A binder for this site has to satisfy two kinds of surface at once. The target, a DUF551 domain-containing protein from Erwiniaceae, offers helices rich in leucine and, beside them, strands and loops where aromatic rings lie among charged side chains. Burying nonpolar surface is generally favorable, but a polar group that loses its water needs a new partner.

Target sequence: MRITEEALNEAIEGKRELGEIGLRFALKELRDFRQGLQWISVSEKLPDKEAWYLVKTVFNDSRYEVQRWDDKGRTWLGDDYSYELDDITHYMPIPKSLSASPYP

The starting design, a 90-residue minibinder: DEEEEEDLASASSSSIVRLILLLLLMLRLAMAFLRLIAEKAEQRRRRRRRRRRRRRRDPEDRSAVNEEVERVVRELQLLQQIAVSKFDIQ

Predicted starting complex, target first:
Amino acid sequence: MRITEEALNEAIEGKRELGEIGLRFALKELRDFRQGLQWISVSEKLPDKEAWYLVKTVFNDSRYEVQRWDDKGRTWLGDDYSYELDDITHYMPIPKSLSASPYP
Amino acid sequence: DEEEEEDLASASSSSIVRLILLLLLMLRLAMAFLRLIAEKAEQRRRRRRRRRRRRRRDPEDRSAVNEEVERVVRELQLLQQIAVSKFDIQ
Repeated sequence: MRITEEALNEAIEGKRELGEIGLRFALKELRDFRQGLQWISVSEKLPDKEAWYLVKTVFNDSRYEVQRWDDKGRTWLGDDYSYELDDITHYMPIPKSLSASPYP
Repeated sequence: DEEEEEDLASASSSSIVRLILLLLLMLRLAMAFLRLIAEKAEQRRRRRRRRRRRRRRDPEDRSAVNEEVERVVRELQLLQQIAVSKFDIQ
């Protein structure tokens, strides 16, 4: 169960109190974000799904891009530009939207 | 665990609670934006063959979309660091 965006906004503005149960849900959601927002080193393992990932490159510390893992070619494919395998150091999954039904 | 409840009790002031909720809101918005970027890229991939050759491009030729992704990533990294250090979230 997720706190609604309206309840979250009202609580931030001080117009509403979530109580202990609401805070517990908020902290659980934050924990889920923390666990999912970790950089995975390509030297430790490569992605096991053909999906879009957030990637970190060797070119500078602030260079991050979205790339799709192509498992057949074992390489990265981008929207505007595709990096070579050795140019990517880390990747991070982009979680699916929970607002959309997981089953169409 | 049980230490989570002790931390919550000591942080029951309204200002700390609001920081927790603001952090959650910012993370939701950042993730929604990243999902939108990935969905748009997937739509373009399905409509056309955008890759005919693999070659390096000059990083300075990046689009405005890539600049926005970099900004969101930086924000996510900062929020992750804050969550780990301030709230001891496992």

Every structure here is computed, and every statement about binding comes from a prediction of the interface, with nothing measured. The binder's first helix runs from the target's helices to its strands, followed by an arginine-rich loop and a second helix. Each candidate is compared with the parent sequence, the best design up to that point, and mutations always refer to the binder.

## Candidate 1: E42A

With E42A, the modelled interaction gets much weaker. The binder's Glu42 lies against the target's Trp52, hydrogen-bonds to it and forms a salt bridge with the target's Arg68. Alanine can make neither polar interaction, and the model no longer places the binder with confidence. The carboxylate probably anchors this end of the first helix. The parent sequence stays.

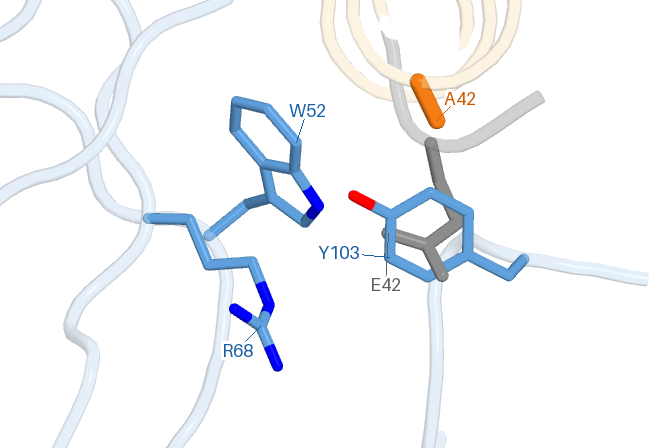
E42A beside the target's Trp52 and Arg68, with the old side chain gray, the new one orange and target residues blue. Throughout, dashed lines are the polar contacts of just the one model drawn; the discussion ignores those that don't recur across predictions.

## Candidate 2: L24Y, N66F, Q80A

Together, L24Y, N66F and Q80A are predicted to be strongly deleterious. The binder's Leu24 nestles among the target's Leu8, Ala26, Glu29, Leu30 and Phe33. Its Gln80 hydrogen-bonds to the backbone of the target's Leu37, while its Asn66 is peripheral. Tyrosine may crowd the leucine's pocket, and alanine cannot make that hydrogen bond, but no reliable pose emerges and the causes cannot be separated. None is kept.

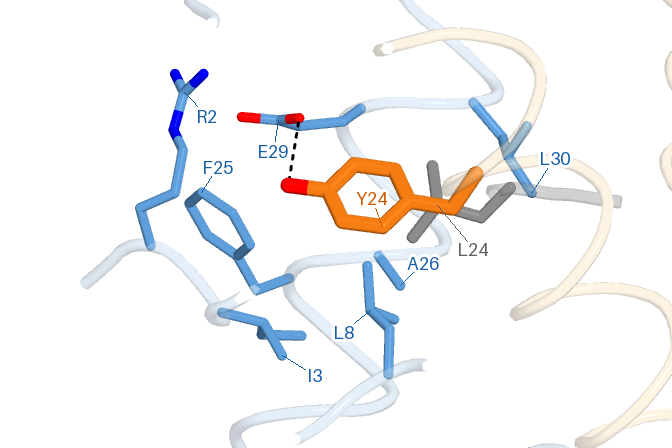
L24Y among the target's Leu8, Ala26, Glu29 and Leu30.

## Candidate 3: R57K

R57K is predicted to be neutral. The binder's Arg57 rests against the target's Tyr81, and lysine preserves that contact while adding a hydrogen bond through its backbone. Either long cation seems adequate here, and the parent sequence retains arginine.

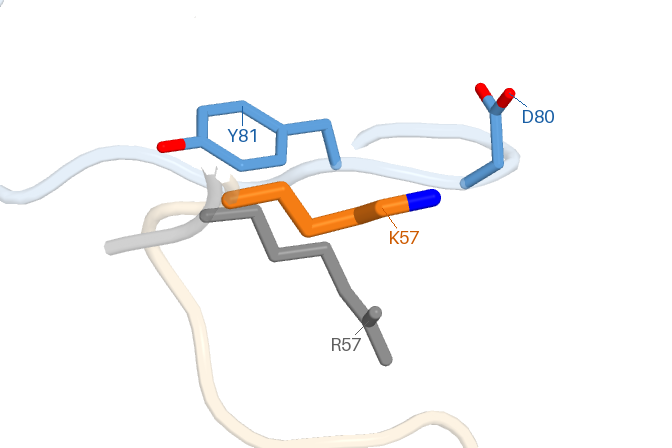
R57K near the target's Asp80 and Tyr81.

## Candidate 4: R54Q

R54Q leaves the predicted binding about where it was. In this pose the binder's Arg54 only grazes the target's Glu84, and glutamine finds no lasting partner, so there is apparently little to lose. The mutation is dropped.

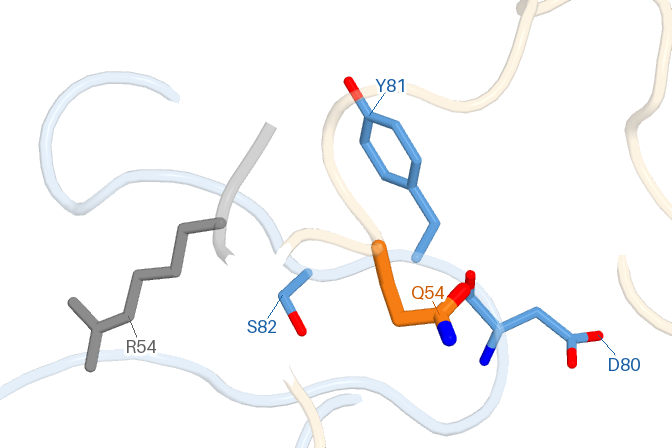
R54Q near the target's Asp80, Tyr81 and Ser82, with the old binder laid onto the new pose.

## Candidate 5: A41K

The candidate with A41K is predicted to bind more tightly. The binder's Ala41 already touches the target's Trp52 and Asp79. Lysine keeps both, reaches the target's Val66 and forms a salt bridge with Asp79. It likely suits this spot because its hydrocarbon stem covers nonpolar surface while its amine meets an acid. The binder's Arg44 also gains a salt bridge with the target's Asp80. This becomes the parent sequence.

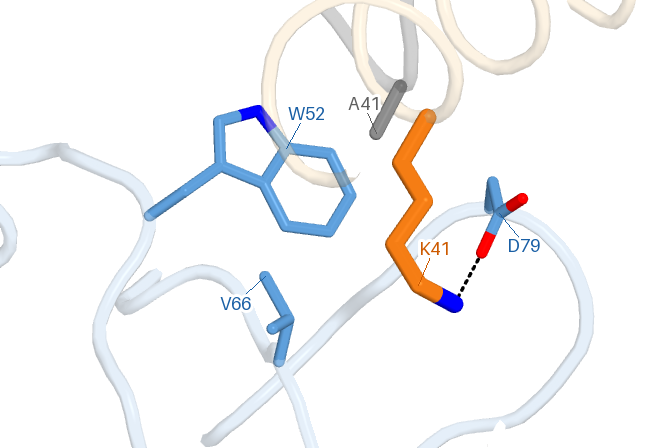
A41K with the target's Trp52, Val66 and Asp79.

## Candidate 6: N66D

N66D comes out ahead in the prediction. The binder's Asn66 lies against the target's Glu65, whereas aspartate merely brushes the target's Ser62, so local contacts do not explain the gain. Elsewhere, the binder's Arg55 acquires hydrogen bonds to the target's Tyr81 and the backbone of Asp80, although a few other contacts lapse. The benefit may be indirect, through the seating of the loop. N66D is carried forward.

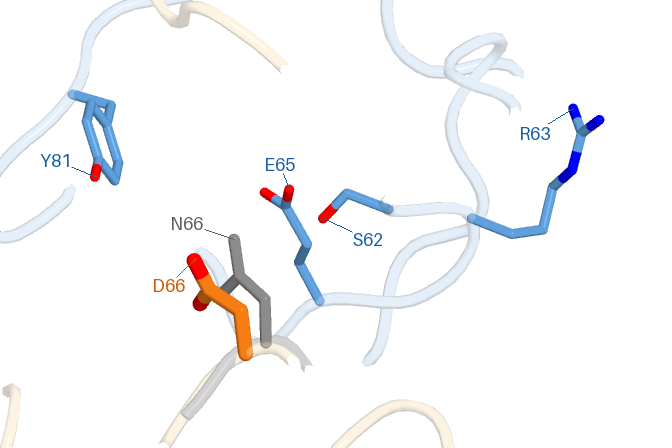
N66D near the target's Ser62, Arg63 and Glu65.

## Candidate 7: V69A

After V69A, the binder is predicted to bind worse. Its Val69 sits against the target's Glu65 and Val66, and the shorter alanine hardly reaches Val66. The binder's Arg55 also loses its new hydrogen bonds. Valine's branched side chain plausibly braces the second helix against the target's strand, and it stays.

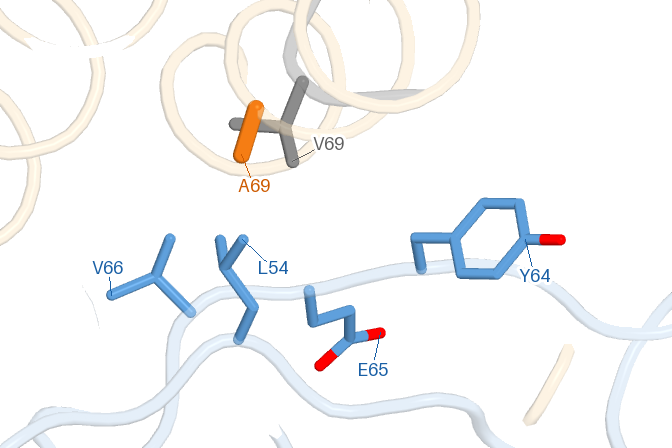
V69A facing the target's Tyr64, Glu65 and Val66.

## Candidate 8: R45E

Reversing a charge with R45E makes no real difference to the prediction. The binder's Arg45 contacts the target's Trp52 and Arg68, placing two positive charges close together. Glutamate removes that repulsion but scarcely touches either residue, so the relief and the lost packing may cancel. The parent sequence is unchanged.

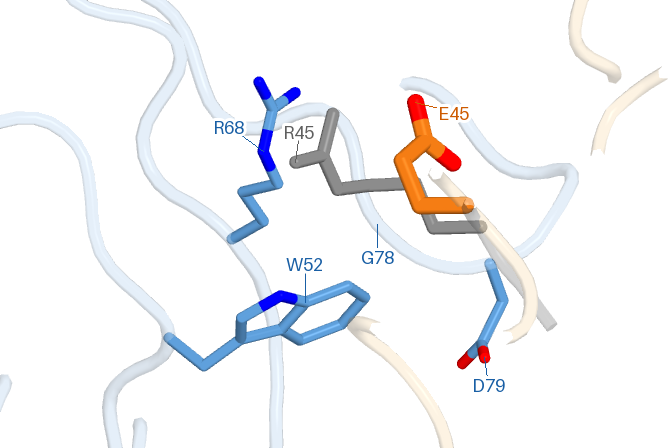
R45E near the target's Trp52, Arg68 and Asp79.

## Candidate 9: A38L

A38L falls far behind in the prediction. The binder's Ala38 lies against the target's Trp52, and leucine touches both that ring and the target's Ile94. However, further along the helix, the binder's Arg28, Met31 and Arg35 lose contact with the target's Phe33, Leu37 and Ile94, respectively. The larger side chain probably acts as a wedge, so an added hydrophobic contact need not be a gain. Alanine is retained.

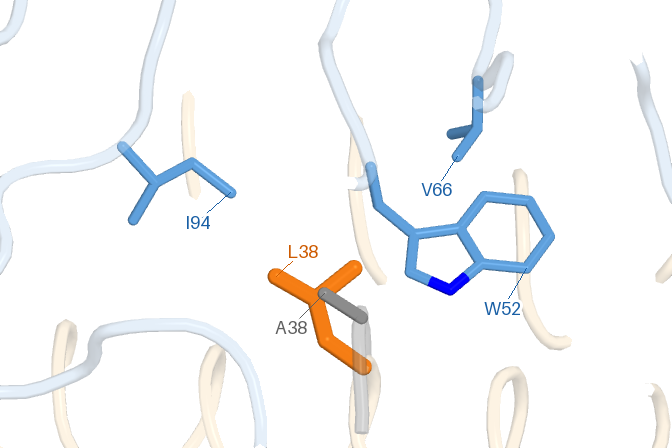
A38L beside the target's Trp52 and Ile94.

## Candidate 10: L23M, R55L, R62W

Combining L23M, R55L and R62W weakens the modelled interaction. At binder position 23, methionine loosens the leucine's contact with the target's Leu30. Leu55 gives up the arginine's hydrogen bonds to the target's Asp80, Tyr81 and Ser82, and Trp62 loses the arginine's hold on the target's Asp61. Each position sheds something, so none can be singled out, and all three mutations are discarded.

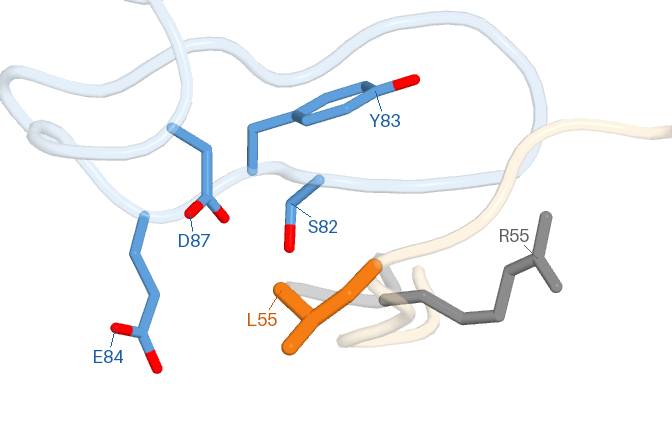
R55L near the target's Ser82, Tyr83 and Glu84, with the old binder laid onto the new pose.

## Candidate 11: L21Y, V69H, V73S

The candidate carrying L21Y, V69H and V73S is predicted to bind far more weakly. The binder's Leu21 fits among the target's Leu8, Ala11, Ile12 and Leu18. Tyrosine also reaches the target's Leu23 and Ala26, but the pose shifts. On the second helix, His69 makes only glancing contact where valine packed, and Ser73 trades valine's contact with the target's Leu54 for a hydrogen bond to the Tyr64 backbone. Crowding on one helix and poorer packing on the other may both contribute. The parent sequence stands.

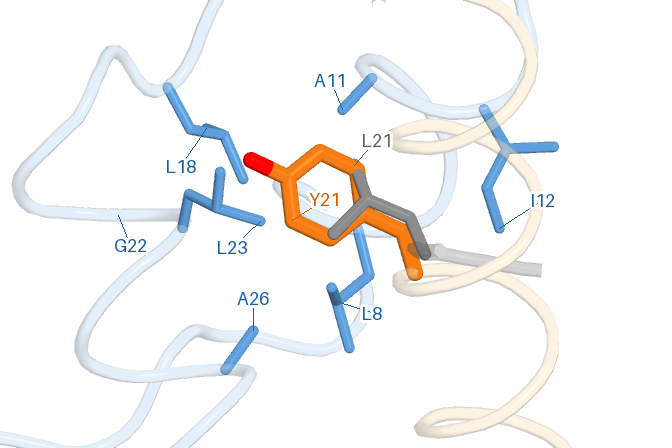
L21Y among the target's Leu8, Ala11, Ile12 and Leu18.

## Candidate 12: R54L, D61E, E70D

R54L, D61E and E70D are jointly predicted to be beneficial. The binder's Arg54 has by now settled against the target's loop from Leu77 to Ser82. Leucine covers much the same surface, adds the target's Asp79 and bonds through its backbone to Ser82. The binder's Glu61 loses the aspartate's backbone hydrogen bond to the target's Tyr81. Its Asp70, replacing a loosely engaged glutamate, meets the target's Arg63 and hydrogen-bonds to the Tyr64 backbone. Closer seating at positions 54 and 70 could explain the gain, but no mutation is isolated. All three enter the parent sequence.

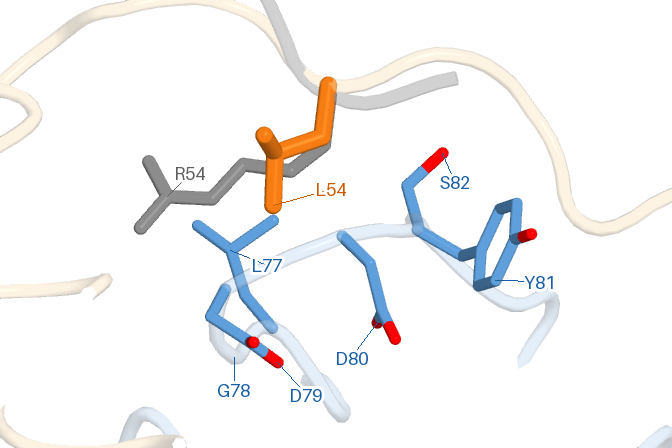
R54L against the target's loop from Leu77 to Ser82.

## Candidate 13: L27M, L29R, M31F

With L27M, L29R and M31F, predicted binding holds level. The binder's Met27 adds the target's Leu30 to the leucine's contact with Phe33, and its Arg29 turns a marginal contact with the target's Glu5 into a salt bridge. Phe31 keeps methionine's contacts with the target's Phe33, Leu37 and Pro95 but loses Ile94. The effects may be small or may offset one another. None is adopted.

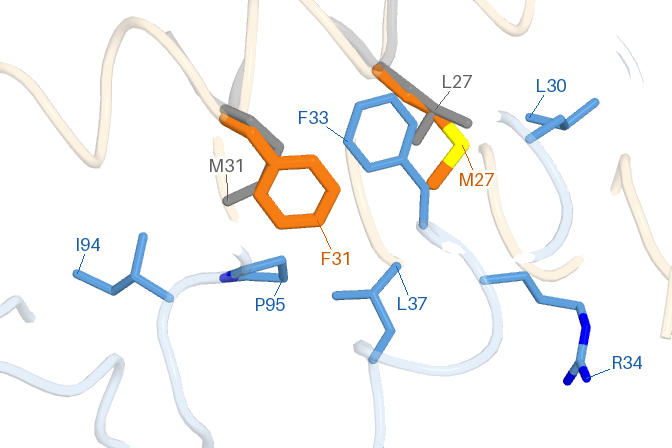
M31F and L27M near the target's Leu30, Phe33, Leu37 and Pro95.

## Candidate 14: F33R, R74S, Q77M

The set F33R, R74S and Q77M comes out about even in the prediction. Binder position 33 has no stable contact before or after. Ser74 loses arginine's hydrogen bond to the target's Ser62 backbone and its contact with Tyr64, and Met77 loses glutamine's hydrogen bond to that tyrosine. These interactions seem dispensable, or are offset by new hydrogen bonds from the binder's Arg57 and Arg62. The parent sequence is kept.

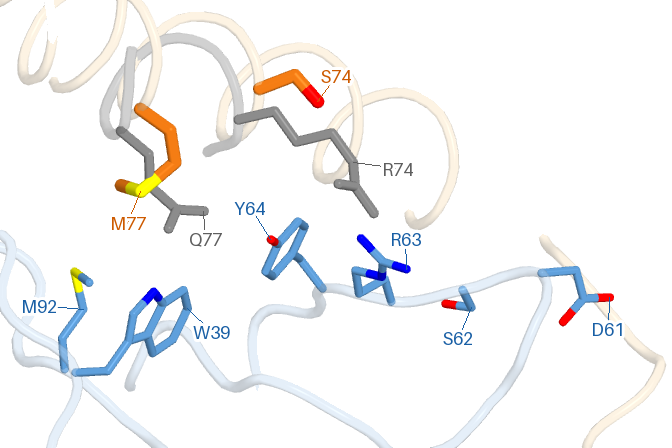
R74S and Q77M near the target's Trp39, Ser62 and Tyr64.

## Candidate 15: A83M

A83M is predicted to bind neither better nor worse. The binder's Ala83 has no steady partner, while methionine reaches the target's Leu30 and Arg34. Contact at this edge may only repay the cost of ordering a flexible side chain. It is not carried forward.

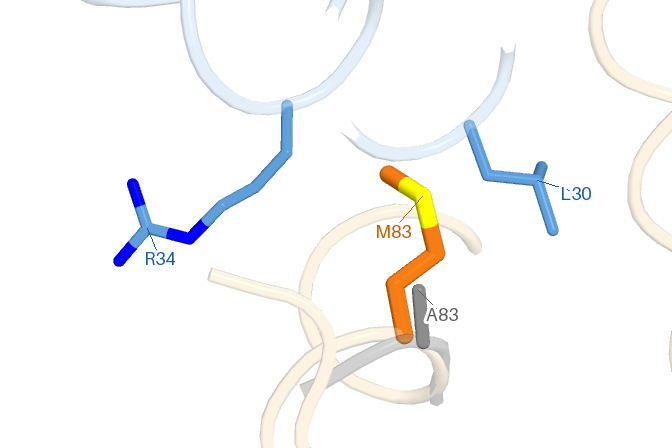
A83M beside the target's Leu30 and Arg34.

## Candidate 16: M26D, L29R, V73G

M26D, L29R and V73G together put the design behind in the prediction. Binder position 26 stays clear of the target, and Arg29 again pairs with the target's Glu5, as it did in a neutral candidate. Glycine at 73 gives up valine's packing against the target's Trp39 and Tyr64, and also tends to destabilize helices. V73G is thus the likeliest cause, though it is not tested alone. The set is rejected.

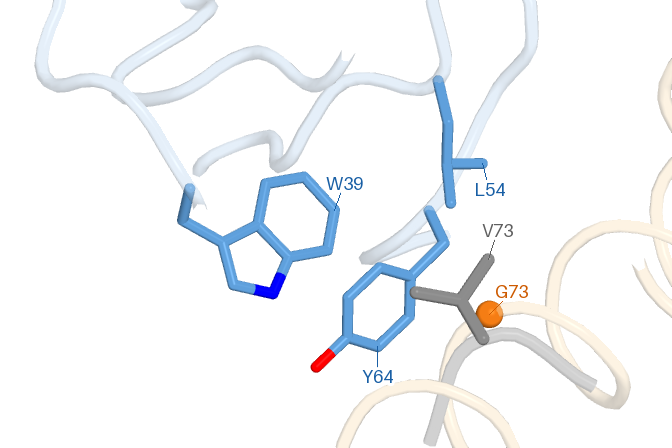
V73G facing the target's Trp39, Leu54 and Tyr64.

## Candidate 17: K41E, V69A, R74P

Under K41E, V69A and R74P, the modelled interaction gets far weaker. The binder's Lys41 forms salt bridges with the target's Asp79 and Asp80, whereas glutamate sets a negative charge beside Asp79 and loses the contact with the target's Val66. Ala69 loses its hold on the target's Glu65, and this mutation was already unfavorable alone. Pro74 still touches the target's Tyr64, but lacks arginine's hydrogen bond to Ser62 and may distort the helix. All three could contribute, and none is kept.

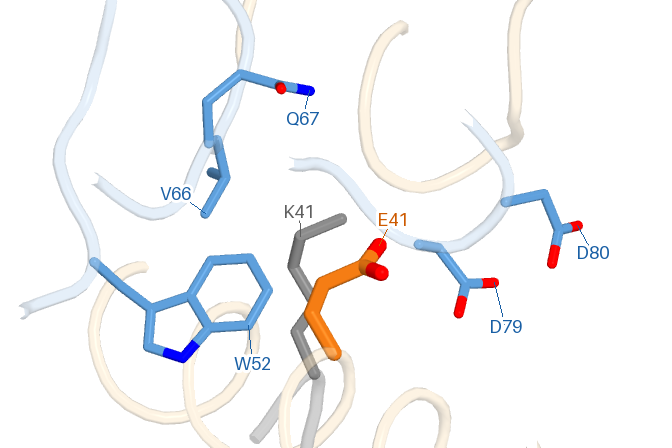
K41E near the target's Trp52, Val66, Asp79 and Asp80.

## The resulting design

The best design is candidate 12, which carries A41K, R54L, D61E, N66D and E70D. It is predicted to bind far better than the starting design, and its interface is modelled with confidence.

Its sequence: DEEEEEDLASASSSSIVRLILLLLLMLRLAMAFLRLIAEKKEQRRRRRRRRRRLRRRDPEERSAVDEEVDRVVRELQLLQQIAVSKFDIQ

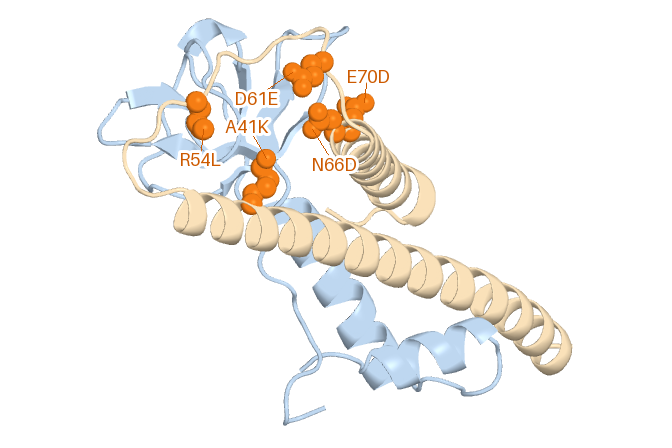
The whole final complex, with the target pale blue, the binder pale orange and side chains that differ from the start as orange spheres.

## What the predictions favor

Single mutations give the clearest guidance. Around the target's Trp52, the predictions favor a small residue at binder position 38, a lysine at 41 reaching toward the target's Asp79 and Asp80, and a glutamate at 42 pairing with the target's Arg68. On the second helix, they favor valine over alanine at 69, and aspartate over asparagine at 66 for less evident reasons.

The combined mutations suggest, less firmly, keeping leucines at binder positions 21 and 24 against the target's hydrophobic helices, and valine at 73 against its Trp39 and Tyr64. Leu54 and Asp70 belong to a favorable set, and the binder's loop appears to benefit from backbone hydrogen bonds near the target's Ser82. Binder positions 45, 57 and 83 tolerate the substitutions tried.

The changes to avoid are added bulk at 38, loss of the carboxylate at 42 and trimming of Val69, and probably also tyrosine at 21 or 24, an acid at 41 and glycine or proline within the second helix.